How does a small protein hold on to two strands at once? This site offers backbone groups that need hydrogen-bond partners along both strand edges, with a largely hydrophobic groove between them. A binder has to satisfy the polar edges while fitting its side chains into the groove.

The target is a spore coat protein U domain-containing protein from Alphaproteobacteria, possibly just one domain of it: MKLNRKAAALAAVLVAGAGSAMATDQDINLTATVAGFCRIGGSLTPTADTVNLDSLVTAGFITATQTDRTYAVICNKATDISLESQNGAMTTASASALNFENVINYTASTSGFATISAGSTATTATASGPESLGSTTRATPGSANIVVSITPIGNTDPLVEGVYQDTLRLSITPQ

The starting design is a 64-residue minibinder: SRAKAIYIFIILDNELNEKMTEFVNEKLRELDRQLAAGEISEEEFEEKIEELFEEAYERFVRNA

This is the structural model for those sequences.
């Protein structure tokens, strides 16, 4: 009976179910590795920048005026951020003298991409060489500016003549 | 993993500041070339960076 073609259609439905079971999947495993990186100022390598504070010094005394520098940062993973003074203050080759100072202390901080609360070079009386001014982490990837803020600490006795210099290292490290 | 850094010179001498920055940036570009070419390791690169900043201080600050 040709209406039992619908019973054969039921058998065809079972074959269609079996046809689904006959489909064999082929998995093609795709893999890639993306290295962690940071770029600062558009570069993968370190850079040098300068902050000239000559205008803040009058008659051997430095004014506590904040100076900012802004750098573009992109990191594709969590990062460590740190500020480190290389000399422990602005130092000079000129020797100390009675009633004169030969060191300029400062504070530094960051904002934007990461926040490091203001750290001071004046926290150690004998600091010579590297001194941490603070560190923080960023838990997520990001692209933002970081602003470095540098503020001299006013001296109480006049500064001896000389060239005063420090290197402030801003480090941003992919975890 | 190697730190990425900006070295910010804070100096009281505008002329020396400009000369020091130019000197350091030129040397950093050379060190970057050497690292990329495989001529130095990442550890040697970091060591040479520290030596470069010490040299810059001696040349442009102490002996200015």
């Amino acid at each position: 009976m040709k209406l039992n073609r619908k019973a054969a259609a039921l058998a065809a439905v079972l074959v269609a179910g079996a046809g689904s079971a006959m489909a064999t999947d082929q998995d093609i495993n795709l893999t890639a590795t993306v290295a962690g990186f940071c770029r600062i100022g558009g570069s993968l390598t370190p850079t040098a920048d300068t902050v000239n504070l000559d205008s803040l010094v009058t008659a051997g005394f430095i004014t506590a005026t904040q100076t900012d520098r802004t750098y573009a940062v992109i990191c594709n993973k969590a990062t460590d951020i740190s500020l480190e003074s290389q000399n422990g203050a602005m130092t000079t080759a000129s020797a100390s003298a009675l009633n004169f100072e030969n060191v300029i202390n400062y504070t530094a901080s960051t904002s934007g991409f990461a926040t490091i609360s203001a750290g001071s070079t004046a926290t150690t009386a004998t600091a010579s060489g590297p001194e941490s001014l603070g560190s923080t982490t960023r838990a997520t990837p990001g692209s933002a500016n970081i602003v470095v803020s540098i503020t001299p600490i006013g001296n109480t006795d006049p500064l001896v003549e000389g060239v005063y210099q420090d290197t402030l290292r801003l480090s941003i490290t992919p975890q | 993993s190697r730190a990425k850094a900006i070295y910010i010179f804070i100096i009281l001498d505008n002329e020396l500041n400009e000369k020091m920055t130019e000197f350091v940036n030129e040397k950093l570009r050379e060190l970057d070339r050497q690292l990329a070419a495989g001529e130095i390791s990442e550890e040697e690169f970091e060591e040479k960076i520290e030596e470069l900043f010490e040299e810059a201080y001696e040349r442009f600050v102490r002996n200015a």

The binder's strand, residues 4 to 11, pairs with the target from Thr47 to Leu53 on one side and from Asp166 to Ile172 on the other, while two helices add contacts around it. Every structure here is computed, and every statement about binding comes from a prediction rather than a measurement.

What happens with glycine in place of Ile11 and asparagine in place of Leu12, where the binder's strand becomes a loop?

Result: The mutant is predicted to bind better, and both edits are kept. Gly11 gives up packing against target Val163 and Gln165 but preserves the backbone pairing. Asn12 trades hydrophobic contacts with target Leu53, Val57 and Ile104 for hydrogen bonds to the backbone of target Gly162 and Tyr164, which may secure the strand's end.

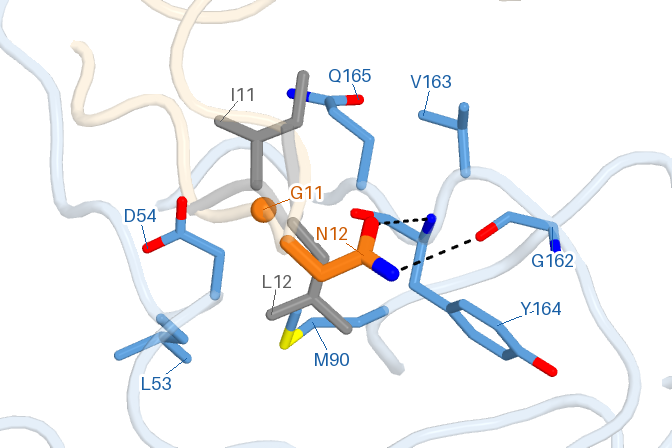
Asn12 and Gly11 near target Leu53, Gly162 and Tyr164, with old side chains gray, new ones orange and target residues blue. Dashes in these pictures mark polar contacts in a single prediction; the description keeps to bonds found in a majority of the models.

Building on that, what about arginine in place of Phe9, valine in place of Asn12 and leucine in place of Asn17?

Result: It ranks far worse, with no reliable placement on the target. Valine cannot make Asn12's side-chain hydrogen bonds, and arginine brings charge where Phe9 lies against target Ala48 and Thr167. Either could be responsible.

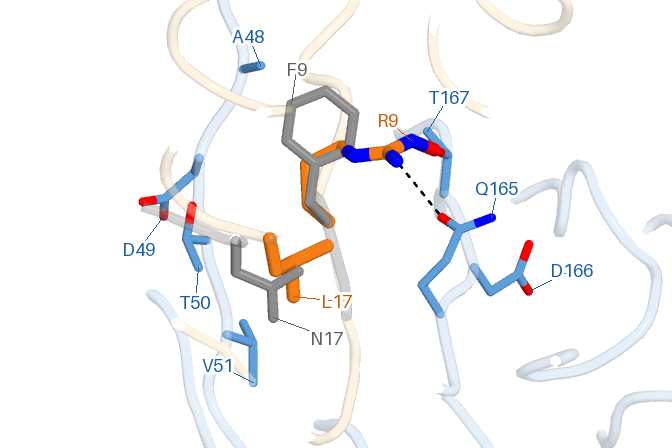
Arg9 and Leu17 with target Ala48, Thr50 and Thr167.

How about tryptophan in place of Phe9, phenylalanine in place of Asn12 and lysine in place of Arg29?

Result: Predicted binding is far worse, and the pose is uncertain. Arg29 only grazes target Thr45, so suspicion falls on the rings: tryptophan may crowd position 9, and phenylalanine lacks Asn12's hydrogen-bonding amide.

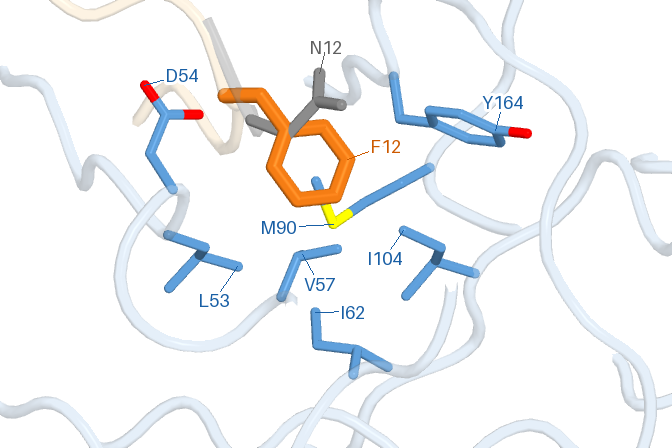
Phe12 with target Leu53, Val57, Ile104 and Tyr164.

What follows from methionine in place of Lys4 in the strand, with arginine in place of Asn14 and tyrosine in place of Met20 in the first helix?

Result: This mutant ranks far worse and yields no trustworthy complex. All three original residues touch the target: Lys4 at Cys38 and Ile40, Asn14 at Asn52, and Met20 at Gln165. The larger helix side chains may fit poorly, but the effects cannot be separated.

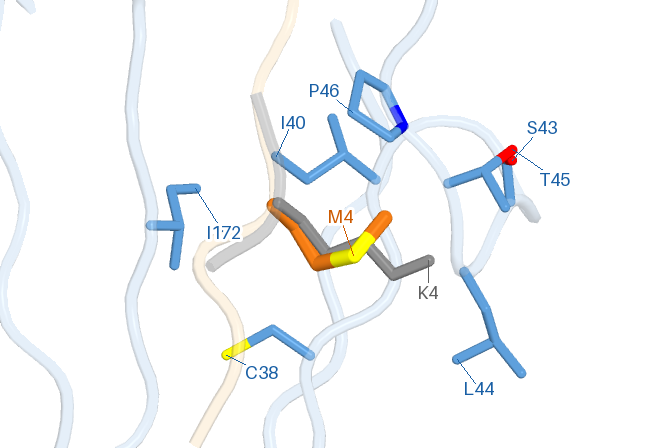
Met4 with target Cys38, Ile40 and Ile172.

What if the helices carry leucine in place of Asn17, lysine in place of Glu18 and glutamine in place of Tyr57?

Result: It ranks better and becomes the best design so far. Two glancing contacts firm up, plausibly explaining the gain: Leu17 lays its nonpolar side chain against target Thr50 and Asn52, and Gln57 hydrogen-bonds to target Gln165. Position 18 has no lasting contact before or after.

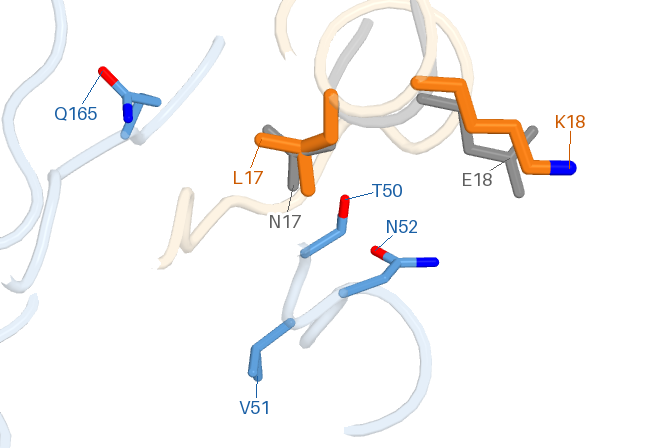
The Leu17 and Lys18 edits, with target Thr50 and Asn52.

What do threonine in place of Ala3, valine in place of Lys4 and glycine in place of Asn14 do together?

Result: The mutant is predicted to bind far worse. The start of the strand slips, so that Val4 pairs with target Leu170 instead of Ile172, displacing binder Ile6. Gly14 loses Asn14's contact with target Asn52, and its flexibility may loosen the first helix.

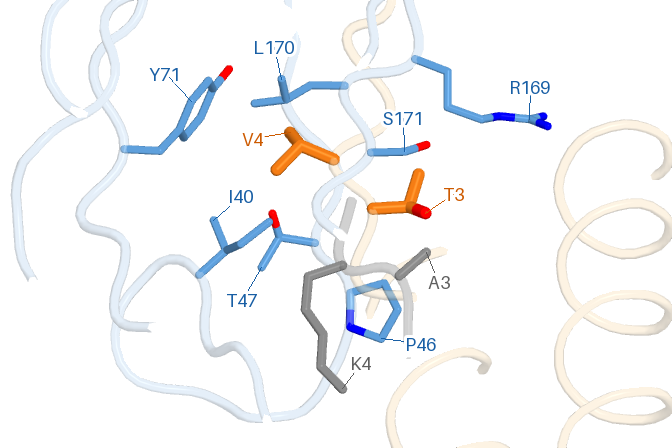
Val4 and Thr3 near target Thr47, Tyr71 and Leu170, with the old binder laid onto the new pose.

What comes of glutamate in place of Ile8, in mid-strand, and alanine in place of Val24, in the first helix?

Result: It ranks far worse, without a dependable pose. Ile8 sits among target Val51, Tyr71, Val148, Ile150 and Leu168, where burying a carboxylate would probably be costly. Alanine also offers less surface than Val24 to target Ala48.

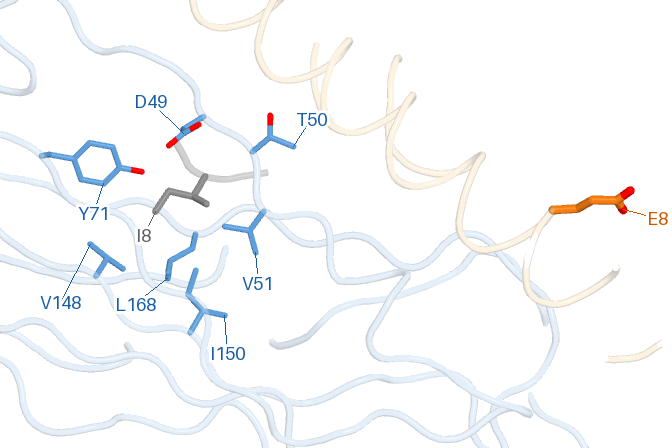
Glu8, laid onto the earlier pose, among target Val51, Tyr71 and Val148.

And a single edit in the strand, leucine in place of Phe9?

Result: The mutant is predicted to bind better, so Leu9 is carried forward. The backbone bonds to target Asp49 and Val51 persist, while the ring's packing against target Ala48 and Thr167 disappears. Binder Leu16 gains contact with target Val163, but the contacts do not clearly explain the improvement.

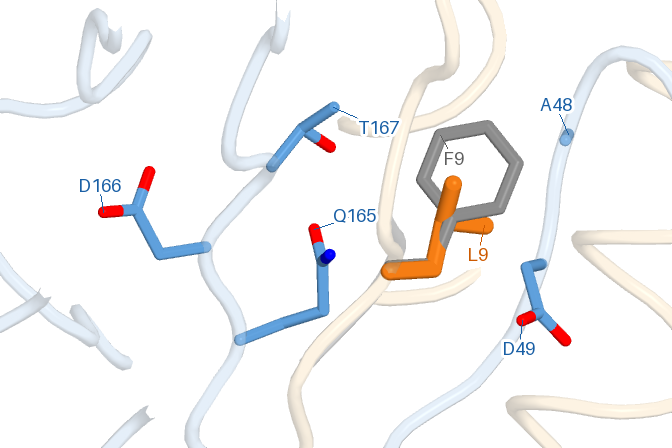
Leucine replacing Phe9 beside target Ala48 and Thr167.

At the same position, what about aspartate in place of Leu9?

Result: It ranks far worse, and no convincing complex forms. Although Leu9's steady contacts are through its backbone, the side chain evidently matters. Aspartate is a poor strand former, and its charge may be hard to accommodate near target Ala48 and Asp49.

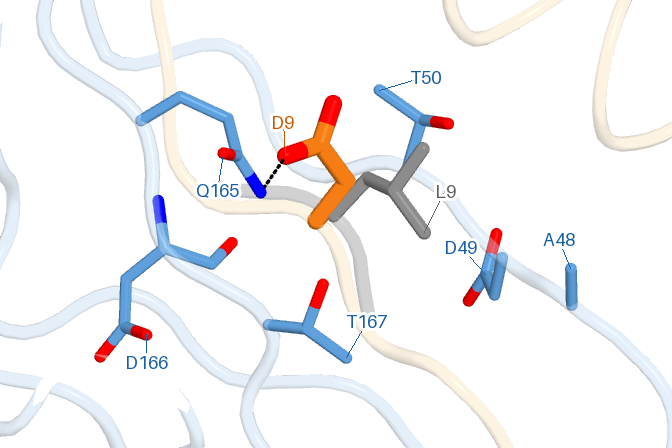
Asp9 with target Ala48, Asp49 and Thr167.

How does the binder fare with alanine in place of Ser1, at its tip, and tryptophan in place of Leu28, in the first helix?

Result: It is predicted to bind far worse. Ala1 lets go of target Pro174, and Trp28 rests on target Pro46 instead of Thr47. Binder Tyr7 loses its backbone bond to target Thr47, suggesting that the bulky indole disturbs the strand pairing.

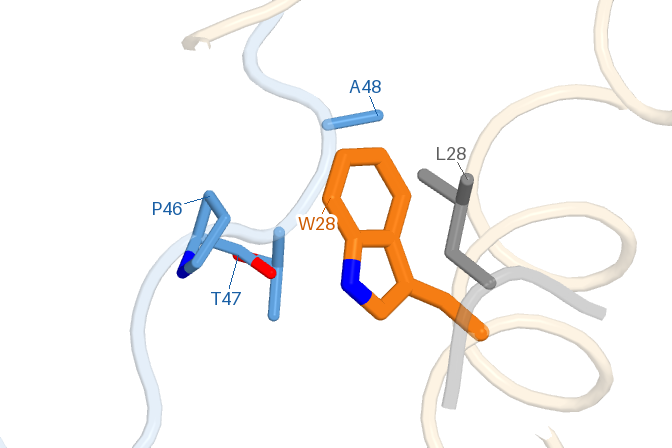
Trp28 beside target Pro46, Thr47 and Ala48.

What does arginine in place of Leu16 do in the first helix?

Result: The mutant ranks about the same, and Leu16 stays. Both side chains lie against target Val163, so arginine's hydrocarbon stem can apparently stand in for leucine.

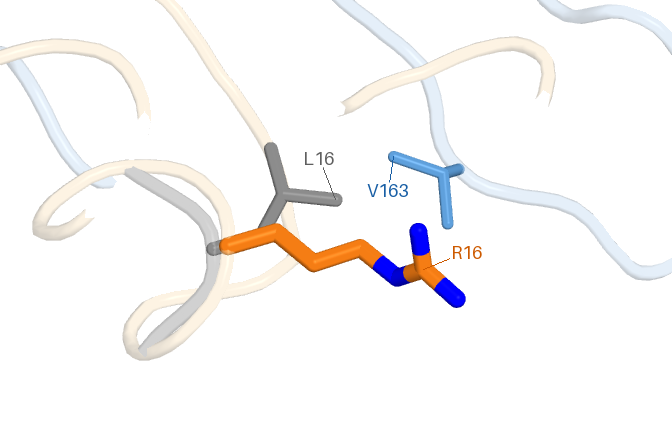
Arg16 beside target Val163.

What about lysine in place of Arg2 and tyrosine in place of Leu9?

Result: This pair ranks far worse. Position 2 hardly reaches the target either way. Tyr9 keeps the backbone pairing and touches target Ala48 and Thr167, but binder Ile8 loses target Leu168, and binder Phe53 loses target Thr167. The added ring may be unsettling its neighbors.

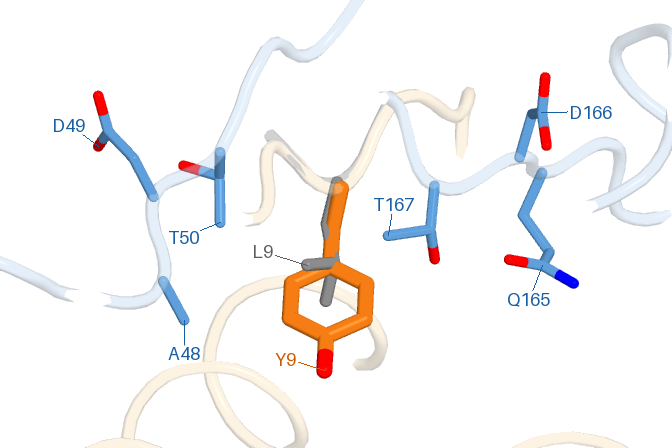
Tyr9 with target Ala48, Asp49 and Thr167.

How does the strand respond to valine in place of Lys4 and proline in place of Ile10?

Result: Predicted binding is far worse, with no settled pose. Ile10 nestles among target Val51, Leu53, Met90, Tyr106 and Ile150 and pairs with the backbone of target Asp166. Proline is the likelier cause, since it lacks the backbone NH used in pairing and distorts strands.

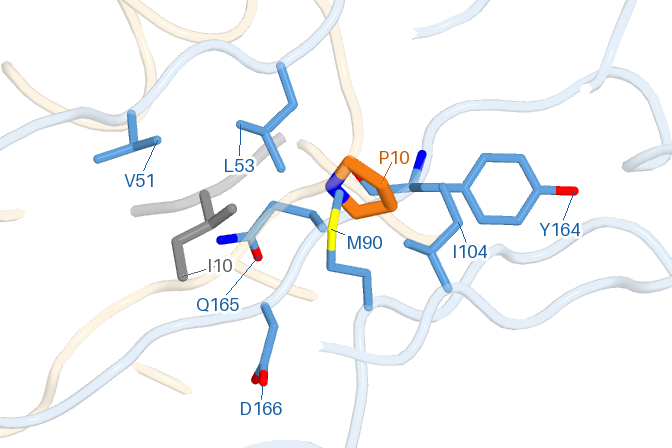
Pro10, laid onto the earlier pose, near target Leu53, Met90 and Asp166.

What if we put tyrosine in place of Ile8 and phenylalanine in place of Asp13?

Result: The mutant ranks far worse and cannot be placed reliably. Asp13, in the loop, only brushes target Asn52 and Val163. Ile8 occupies the groove at target Val51, Tyr71 and Val148, where tyrosine may simply be too large.

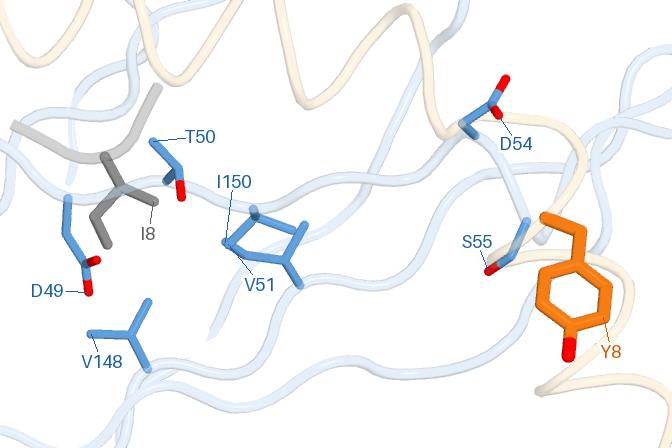
Tyr8, laid onto the earlier pose, near target Val51, Val148 and Ile150.

What of leucine in place of Ile6 and lysine in place of Tyr7, neighbors in the strand?

Result: It is predicted to bind far worse, and its position is unresolved. Ile6 touches target Ile40 and Tyr71, while Tyr7 covers target Ala48, Thr167 and Arg169. Lysine would put positive charge beside that arginine, and leucine favors strands less than isoleucine does, so both may contribute.

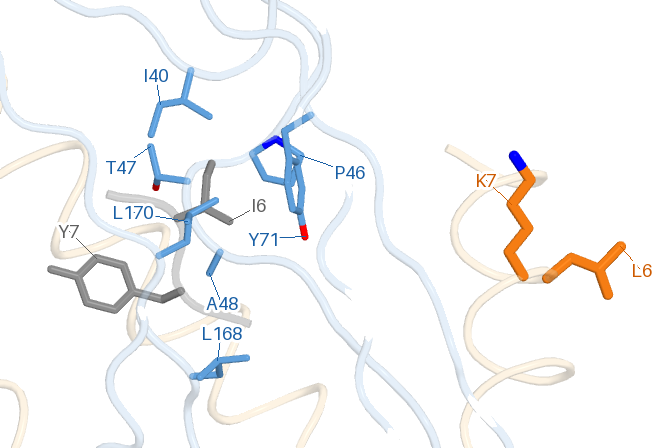
Lys7 and Leu6, laid onto the earlier pose, with target Ile40, Ala48 and Tyr71.

What happens with threonine in place of Ala3 and valine in place of Lys4, with Asn14 left alone?

Result: The mutant ranks better and is now the best design so far. Thr3 adds a hydrogen bond to target Thr173. Val4, well suited to a strand, stays paired with target Ile172 and touches target Leu44 as well as Cys38 and Ile40. The earlier slip may therefore reflect Gly14, though that mutant also had Phe9.

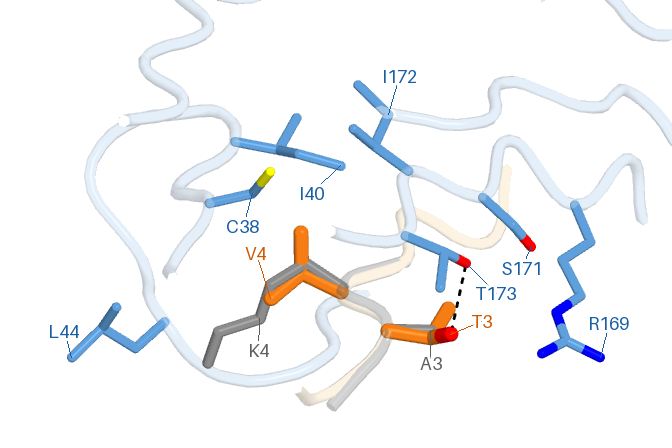
Val4 and Thr3 with target Cys38, Ile40, Leu44 and Thr173.

In the helices, what about tyrosine in place of Leu28 and asparagine in place of Glu46?

Result: It ranks far worse. Tyr28 gains hydrogen bonds to target Thr45 and Pro46, but binder Tyr7 and Val24 both lose target Ala48. Asn46 gives up the salt bridge to target Arg169, although binder Glu50 forms one instead. The new bonds apparently do not repay the disruption.

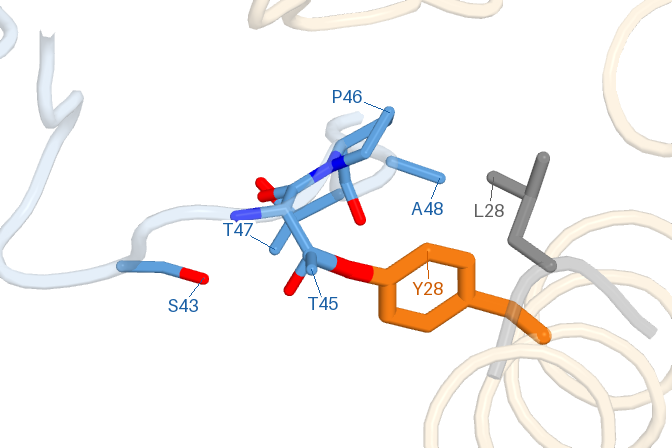
Tyr28 beside target Thr45, Pro46 and Thr47.

What do glutamine in place of Ile6 and arginine in place of Thr21 bring?

Result: The mutant is predicted to bind better, and both edits stay. Gln6 retains the contacts with target Ile40 and Tyr71, adds packing against target Leu170, and hydrogen-bonds to the backbone and side chain of target Thr47. A polar group probably suits this spot because it finds partners. Arg21 touches target Ala48 and Thr50 as threonine does, and its share of the gain is unknown.

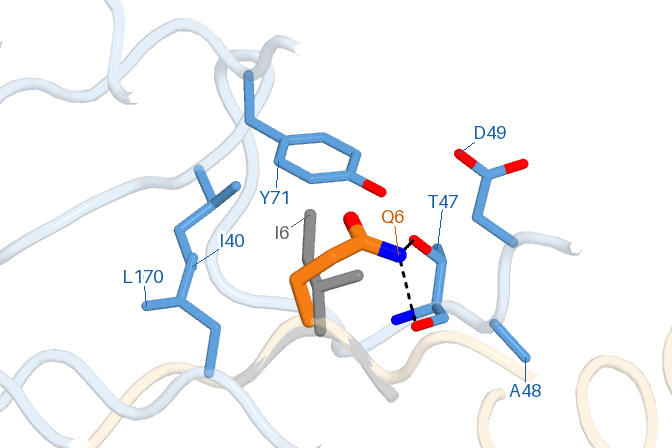
Gln6 with target Ile40, Thr47, Tyr71 and Leu170.

This mutant is the best design overall, ranking far better than the start, with a confidently predicted interface: SRTVAQYILIGNDNELLKKMREFVNEKLRELDRQLAAGEISEEEFEEKIEELFEEAQERFVRNA

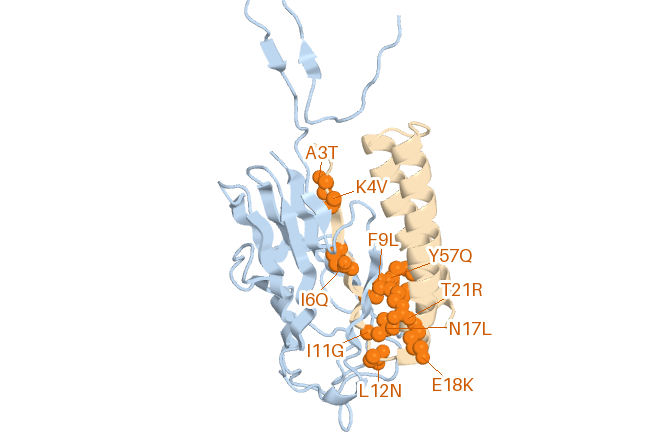
The whole final complex, target pale blue and binder pale orange, with side chains that differ from the start as orange spheres.

So what does this target want? The predictions favor a binder strand paired along both edges, with positions 4, 6, 8 and 10 filling the groove: compact valine at 4, a glutamine that reaches target Thr47 at 6, and isoleucines at 8 and 10. Between them they favor keeping tyrosine at 7 and using leucine at 9, the only improvement traced to a single edit.

Around the strand, the favored binder has hydrogen-bonding Thr3 and Asn12, with glycine at 11. Its helices supply Asn14 and Leu17 against target Asn52, Gln57 for target Gln165, and an acidic partner for target Arg169.

The predictions argue against aspartate at binder position 9. Less certainly, because these edits come with others, they also disfavor arginine, tyrosine or tryptophan at 9, charge or a large ring at 8, lysine at 7, proline at 10, hydrophobic side chains at 12, glycine or arginine at 14, and bulky aromatics at 28.